The target was a PqqD family protein from Sphingobacteriaceae, possibly a single domain of it. Its binding site spread across several strands, their connecting loops and adjoining helices.

Target sequence: MLNITSKIIRNSDKFLSSSLGNEIVMMNTTNGTYIGLNEVSSNIWNYLENERTVGEIIDLLLNDYDVSRENCEPQTVECLEKMEKQGIIVVL

The starting design was a 94-residue minibinder: SLFVEELNFEEAVDMLKRIIKKVKNKEDMKLLIKELKKMVKKFKKVDDKRIKREIYELAMLIINALREKGGLSEEEEKMVEEYEEELNKFMKEQ

Predicted starting complex, target first:
Amino acid sequence: MLNITSKIIRNSDKFLSSSLGNEIVMMNTTNGTYIGLNEVSSNIWNYLENERTVGEIIDLLLNDYDVSRENCEPQTVECLEKMEKQGIIVVL
Amino acid sequence: SLFVEELNFEEAVDMLKRIIKKVKNKEDMKLLIKELKKMVKKFKKVDDKRIKREIYELAMLIINALREKGGLSEEEEKMVEEYEEELNKFMKEQ
């Protein structure tokens, strides 16, 4: 279970990804599966060009979007857990 | 709520096409060429023939889009030609 202090990095070695637009398509080049990220997930992915804590990701989203922390935090955690399950990020 | 989805190849192609349609200026074209470079580099390293073929198809989608959009410099056109040659040469050697 992720918490505010969990550290997140990209699992870059296994994936090809586009860096254009509001959506990202990714290919796991080890097993040949594909993952699509929509606008918000793509922004989270872009924030992870550098290592970030969950709290930092939430802070970045709150700065870029007009949303409350109460609504942002649980959705961000859910998104990151799905990314981890798909193997595109690593929790340190 | 659900912002992360597993896709099949056809869905991934459709999504890449949408991303490509958003390319509007020379800076976007340069980024698309950067994406192509990453695909060619990975293509050379992958051994699985299905994965290799799928990367080839995605790379060719980008190449065809770059040519269709036009406006590439002579240098950029040469780079795209070289990437296409590398892809085709490698596939022929398979």

All structures and binding outcomes described here were predicted by computer, not measured.

## Trial 1: L2A/N8S/M15E/I51L

The binder's Leu2 and Asn8 only grazed the target. Met15, in the first helix, lay against target residues 23–25 and Gly36, and Ile51, in the third, against Met27, Thr29, Asn31 and Gly32. Introducing L2A/N8S/M15E/I51L left predicted affinity about unchanged, and the swaps were dropped. Leu51 kept only Gly32, and Glu15 brought a like charge near target Glu23, apparently at little net cost.

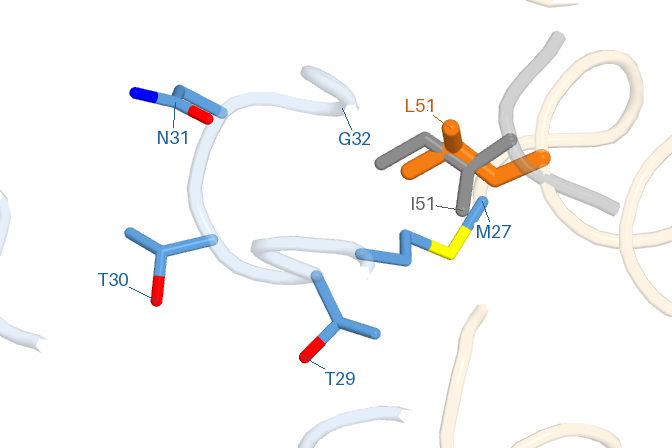
I51L near target Met27, Thr29, Asn31 and Gly32, with the old side chain gray, the new one orange and target residues blue. Throughout, dashed lines are the polar contacts of just the one model drawn; some don't hold up in repeat predictions, and the text doesn't count them.

## Trial 2: F9G/E35Y/K38L/E54Y

The binder's Phe9 and Glu54 touched target Tyr34, Glu54 with a hydrogen bond. From the second helix, Glu35 and Lys38 hydrogen-bonded to target Ser19 and Ser17, respectively. The variant was predicted to bind far less tightly than the starting design and was discarded. It had no reliable placement on the target, perhaps because both contact areas were disturbed at once.

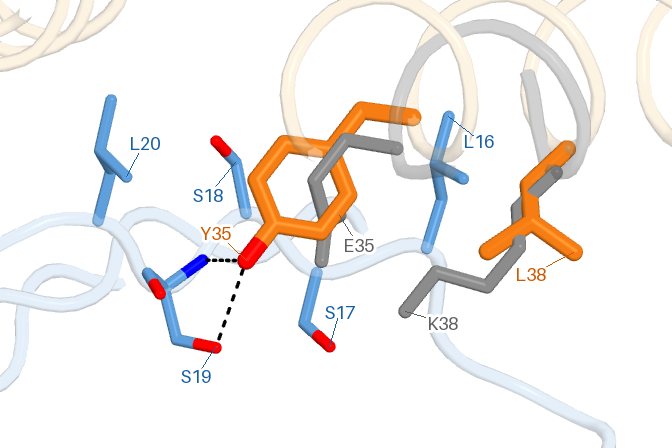
E35Y/K38L beside target residues Leu16 to Leu20.

## Trial 3: L2M/E5Y/R18I/E54Q

Besides the peripheral Leu2, these swaps replaced Glu5, whose backbone paired with target Gly36; Arg18, salt-bridged to target Glu23; and Glu54, bonded to target Tyr34. In predicted binding, this was neither gain nor loss, and it was not kept. Tyr5 preserved the backbone pairing and added contact with target Leu37, possibly offsetting the lost salt bridge. Gln54 held the hydrogen bond without needing a charge.

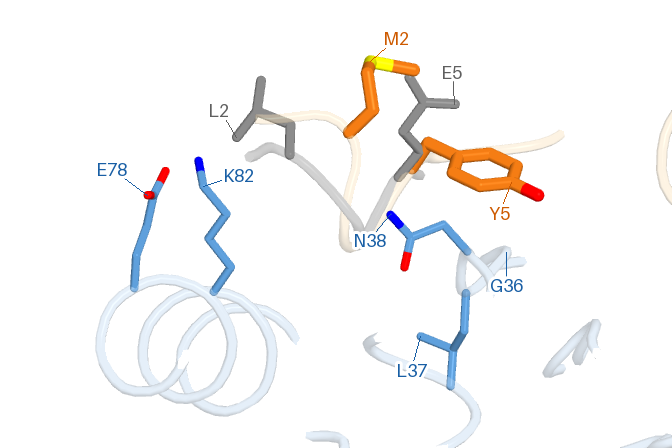
E5Y/L2M near target Gly36, Leu37, Asn38 and Lys82.

## Trial 4: L2E

Leu2, in the binder's opening loop, brushed target Asn38 and Lys82. Given L2E, the model expected improved binding, making this the best design so far. Glu2 formed a backbone hydrogen bond to Asn38, while Phe3 gained contact with target Glu78 and Val4 with Gln86. A negative charge near Lys82 plausibly suited this edge better than a hydrocarbon.

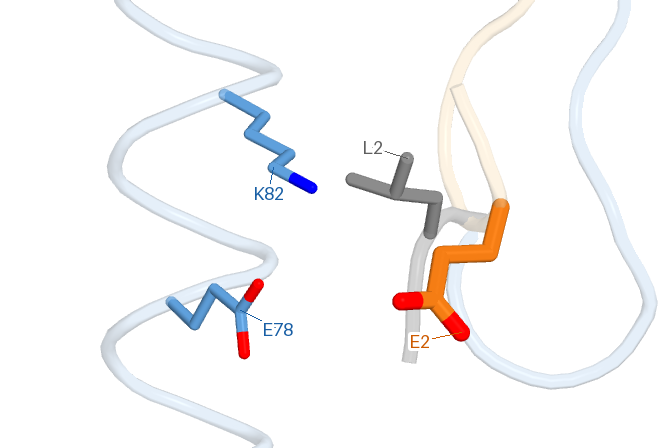
L2E near target Glu78 and Lys82.

## Trial 5: V4N/L7F/F9Y/D28E

The binder's Val4 nestled among target Leu37, Lys82, Met83 and Gln86. Leu7 and Phe9 met target Tyr34, and Asp28 met Leu20. Against the best design so far, the computed effect was neutral, so nothing was carried forward. Asn4 made hydrogen bonds to target Asn38, Ser41 and Gln86, but Phe3 lost its own to Asn38 and Ser41, suggesting an even trade. Both new aromatic rings touched Tyr34, while Glu28 let go of Leu20.

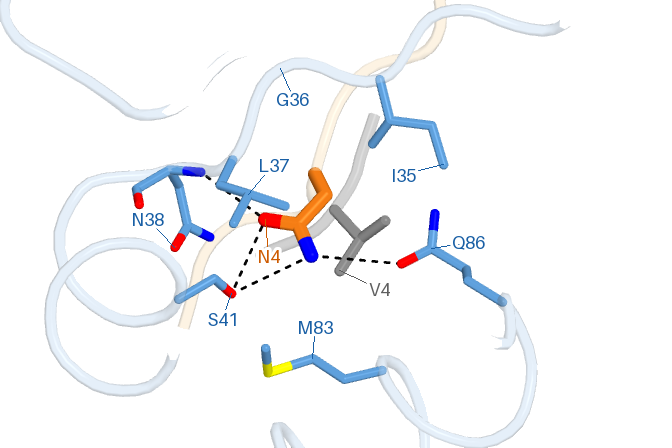
V4N among target Leu37, Asn38, Ser41, Met83 and Gln86.

## Trial 6: E5Q/N8H/L16E/K22M

The binder's Glu5 paired with target Gly36, Asn8 and Leu16 made only glancing contacts, and Lys22 bonded to target Asn22 and Glu23. The modelled interaction lost much of its strength, and the variant was set aside. The binder adopted a different pose, with Gln5 and His8 bonding to target Asn38. Placing a charge at the formerly hydrophobic position 16 may have contributed, though that swap was not tested alone.

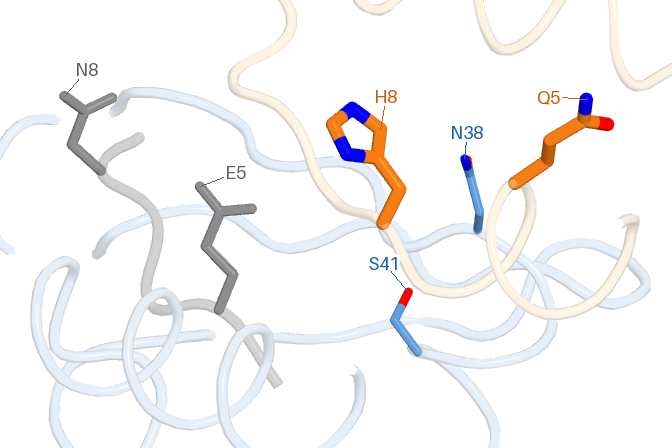
N8H/E5Q near target Asn38 and Ser41, with the old binder laid onto the new pose.

## Trial 7: F3E

The binder's Phe3 rested against target Val40, Glu78 and Cys79, its backbone bonded to Asn38 and Ser41. Introducing F3E left predicted affinity essentially unchanged, and Phe3 stayed. Glu3 retained the backbone bonds and formed a salt bridge with target Lys82, which may have compensated for the missing ring.

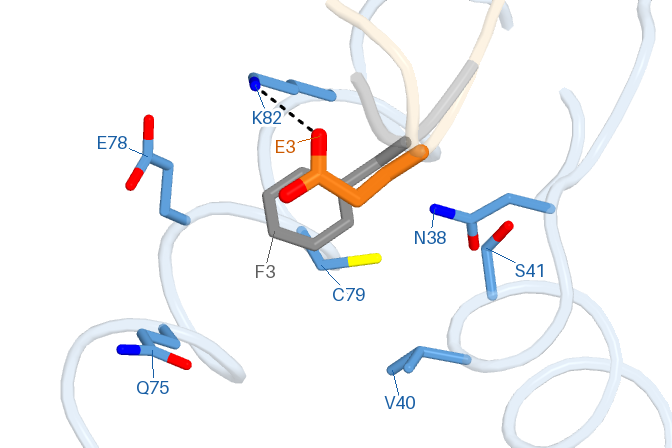
F3E near target Asn38, Val40, Ser41, Glu78, Cys79 and Lys82.

## Trial 8: M15V

The binder's Met15 reached across target Glu23, Ile24, Val25 and Gly36. The M15V variant was expected to bind about as well as the best design so far and was not adopted. Val15 touched only Val25, implying that methionine's longer reach added little.

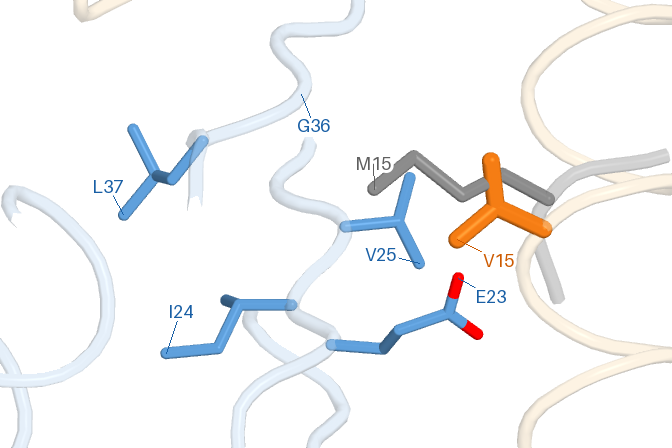
M15V facing target Glu23, Ile24, Val25 and Gly36.

## Trial 9: E35S

The binder's Glu35 leaned on target Ser18 and hydrogen-bonded to Ser19. In terms of predicted binding, E35S was an improvement, and it joined L2E in the best design so far. Ser35 bonded to Ser19's backbone and side chain, while Leu16 and Ile19 gained contact with target Val25, and Leu58 with Tyr34. A shorter, uncharged residue probably let the helices settle closer.

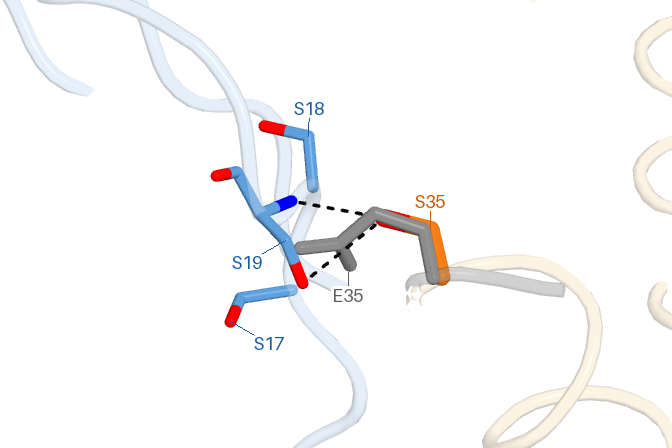
E35S beside target Ser17, Ser18 and Ser19.

## Trial 10: E6D/F9Q/R50V/I51Q

The binder's Glu6 hydrogen-bonded to target Gln86, and Phe9 touched Tyr34. Arg50 bonded to the backbone of target Asn31, while Ile51 covered Met27, Asn31 and Gly32. Given these swaps, the model expected greatly diminished binding, and they were abandoned. No dependable pose emerged. Making two hydrophobic contact residues polar was a plausible cause, but no single swap could be blamed.

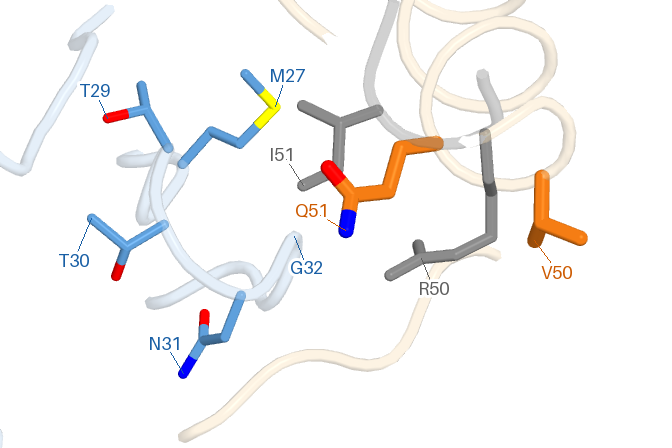
I51Q/R50V near target Met27, Thr29, Asn31 and Gly32.

## Trial 11: L58I

Leu58, in the binder's third helix, touched target Tyr34. The predicted effect of L58I was neutral, and leucine remained. Ile58 kept the contact, so either branching pattern appeared to serve.

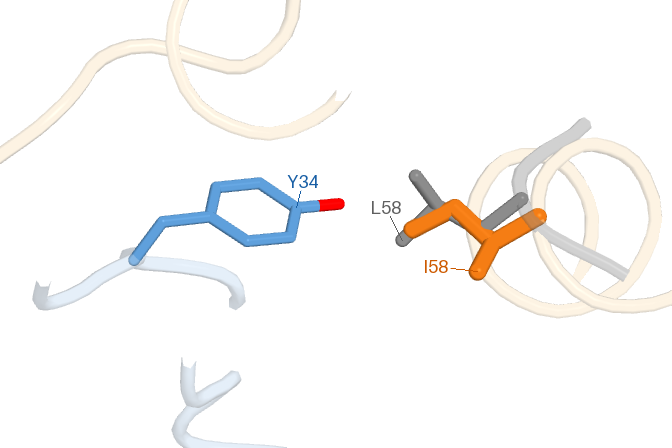
L58I next to target Tyr34.

## Trial 12: E2L/A12M/D28E/R50H

The binder's Glu2 and Arg50 bonded to target Asn38 and Asn31, respectively, while Ala12 sat against Tyr34 and Asp28 against Leu20. The computed interaction became far weaker, and the variant was dropped. Glu28 and His50 made no lasting contacts. Met12 reached target Val25 as Leu16 lost it, hinting at crowding. Undoing the favorable L2E may also have cost something.

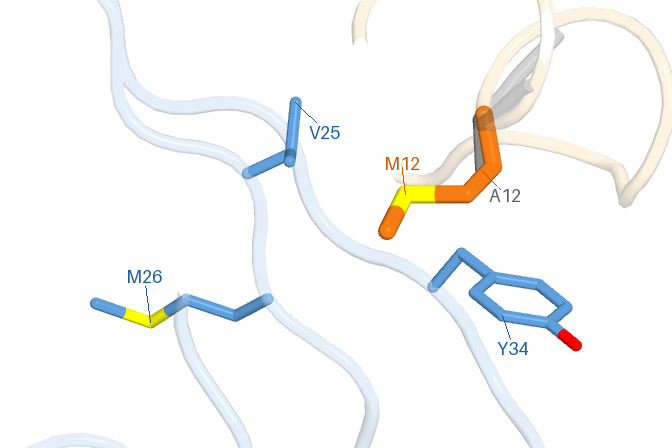
A12M near target Val25, Met26 and Tyr34.

## Trial 13: S35N

The binder's Ser35 hydrogen-bonded to target Ser19. Introducing S35N left predicted affinity much the same, and serine was retained. Asn35 merely skimmed target residues 17–19, suggesting that being compact and neutral mattered more here than those bonds.

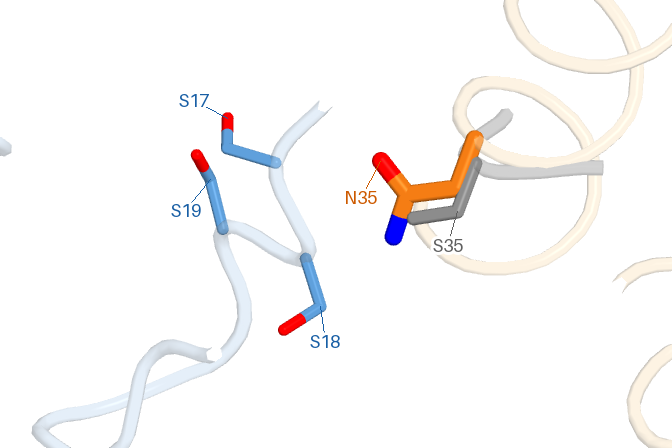
S35N beside target Ser17, Ser18 and Ser19.

## Trial 14: N8T/F9L/M15V/K42E

The binder's Asn8 and Phe9 bordered target Tyr34, and Met15 spanned residues 23–25 and Gly36. Lys42 touched target Leu16 and Thr29 and bonded to Asp13's backbone. The variant was predicted to bind more tightly and became the best design so far. Leu9 kept Tyr34, Val15 kept Val25, and Glu42 gained a hydrogen bond to Thr29. That bond may have helped, and M15V alone had been neutral, but the gain could not be assigned to one swap.

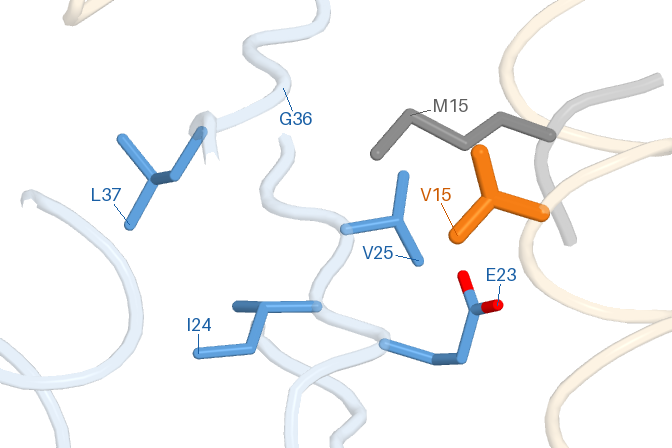
M15V facing target Glu23, Ile24, Val25 and Gly36.

## Trial 15: L31R

Leu31, in the binder's second helix, lightly touched target Ser19 and Leu20. For predicted binding, L31R was neither a step forward nor back, and it was left out. Arg31 hydrogen-bonded to Ser19, perhaps gaining little because water competes for such bonds.

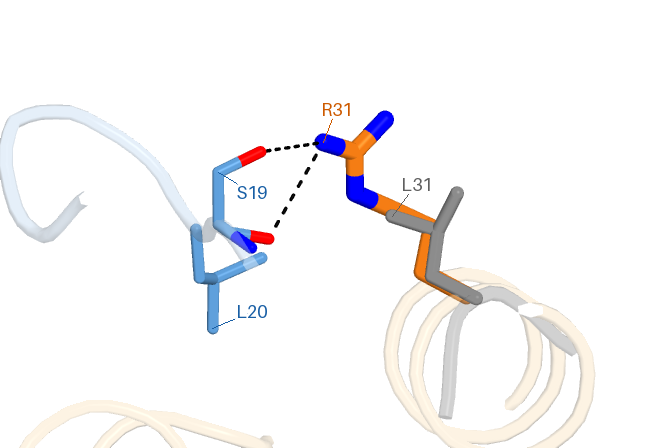
L31R near target Ser19 and Leu20.

## Trial 16: K49L

Lys49, in the binder's third helix, had no persistent contact with the target. Given K49L, the model expected unaltered binding, and lysine stayed. Leu49 was equally out of reach, which likely explained the indifference.

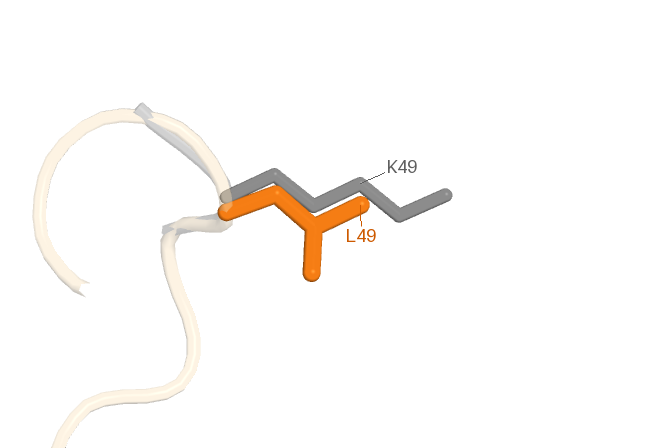
K49L, with no target residue close enough to be drawn.

## Trial 17: I19Y/D28S/L31S/E42D

The binder's Ile19 lay against target Ser18, Ser19 and Glu23. Asp28 and, faintly, Leu31 met target Leu20, while Glu42 bonded to Thr29. The predicted effect was a large reduction in binding, and the swaps were discarded. Tyr19 met Leu20 and Gly21 instead, both serines were out of contact, and Asp42 lost Thr29. Added bulk at 19 and shorter reach elsewhere may together have spoiled the fit.

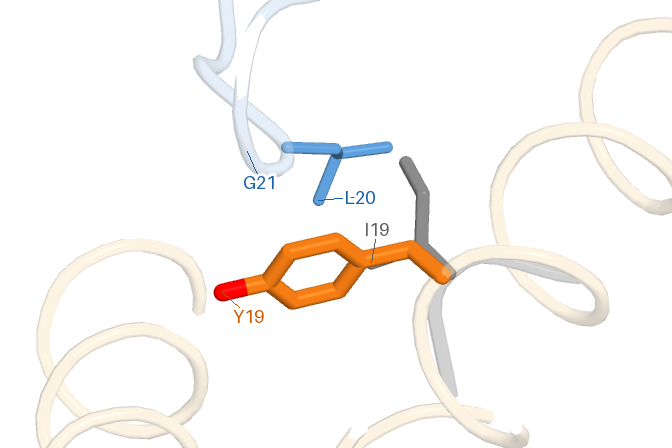
I19Y near target Leu20 and Gly21, with the old binder laid onto the new pose.

## What the target wanted

The best design overall came from trial 14 and carried L2E/N8T/F9L/M15V/E35S/K42E. It was predicted to bind far better than the start, through a confidently modelled interface.

Final sequence: SEFVEELTLEEAVDVLKRIIKKVKNKEDMKLLIKSLKKMVKEFKKVDDKRIKREIYELAMLIINALREKGGLSEEEEKMVEEYEEELNKFMKEQ

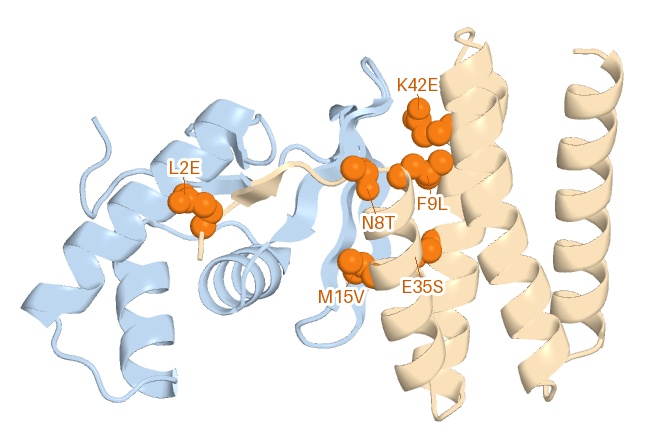
The final complex, with the target pale blue, the binder pale orange and side chains that differ from the start as orange spheres.

The predictions favored an extended binder segment whose backbone at positions 3, 5 and 7 paired with target Asn38, Gly36 and Tyr34, with some freedom in those side chains. They preferred glutamate at 2, which in the final model formed a salt bridge with target Lys82.

Around target Tyr34, the favored design placed hydrophobic residues at binder positions 7 and 9, a small one at 12 and a hydrogen-bonding partner at 54. Valine sufficed at 15 against target Val25, and Met39, Ile51 and Ile55 supplied further nonpolar contact. Position 35 did best with a compact, neutral polar residue facing the target's serines, and glutamate at 42 reached target Thr29.

The predictions argued against combinations that put glycine or glutamine at binder position 9, a charge at 16 or extra bulk at 12 or 19, though none of these was tested alone. Additional hydrogen bonds did not by themselves ensure better predicted binding.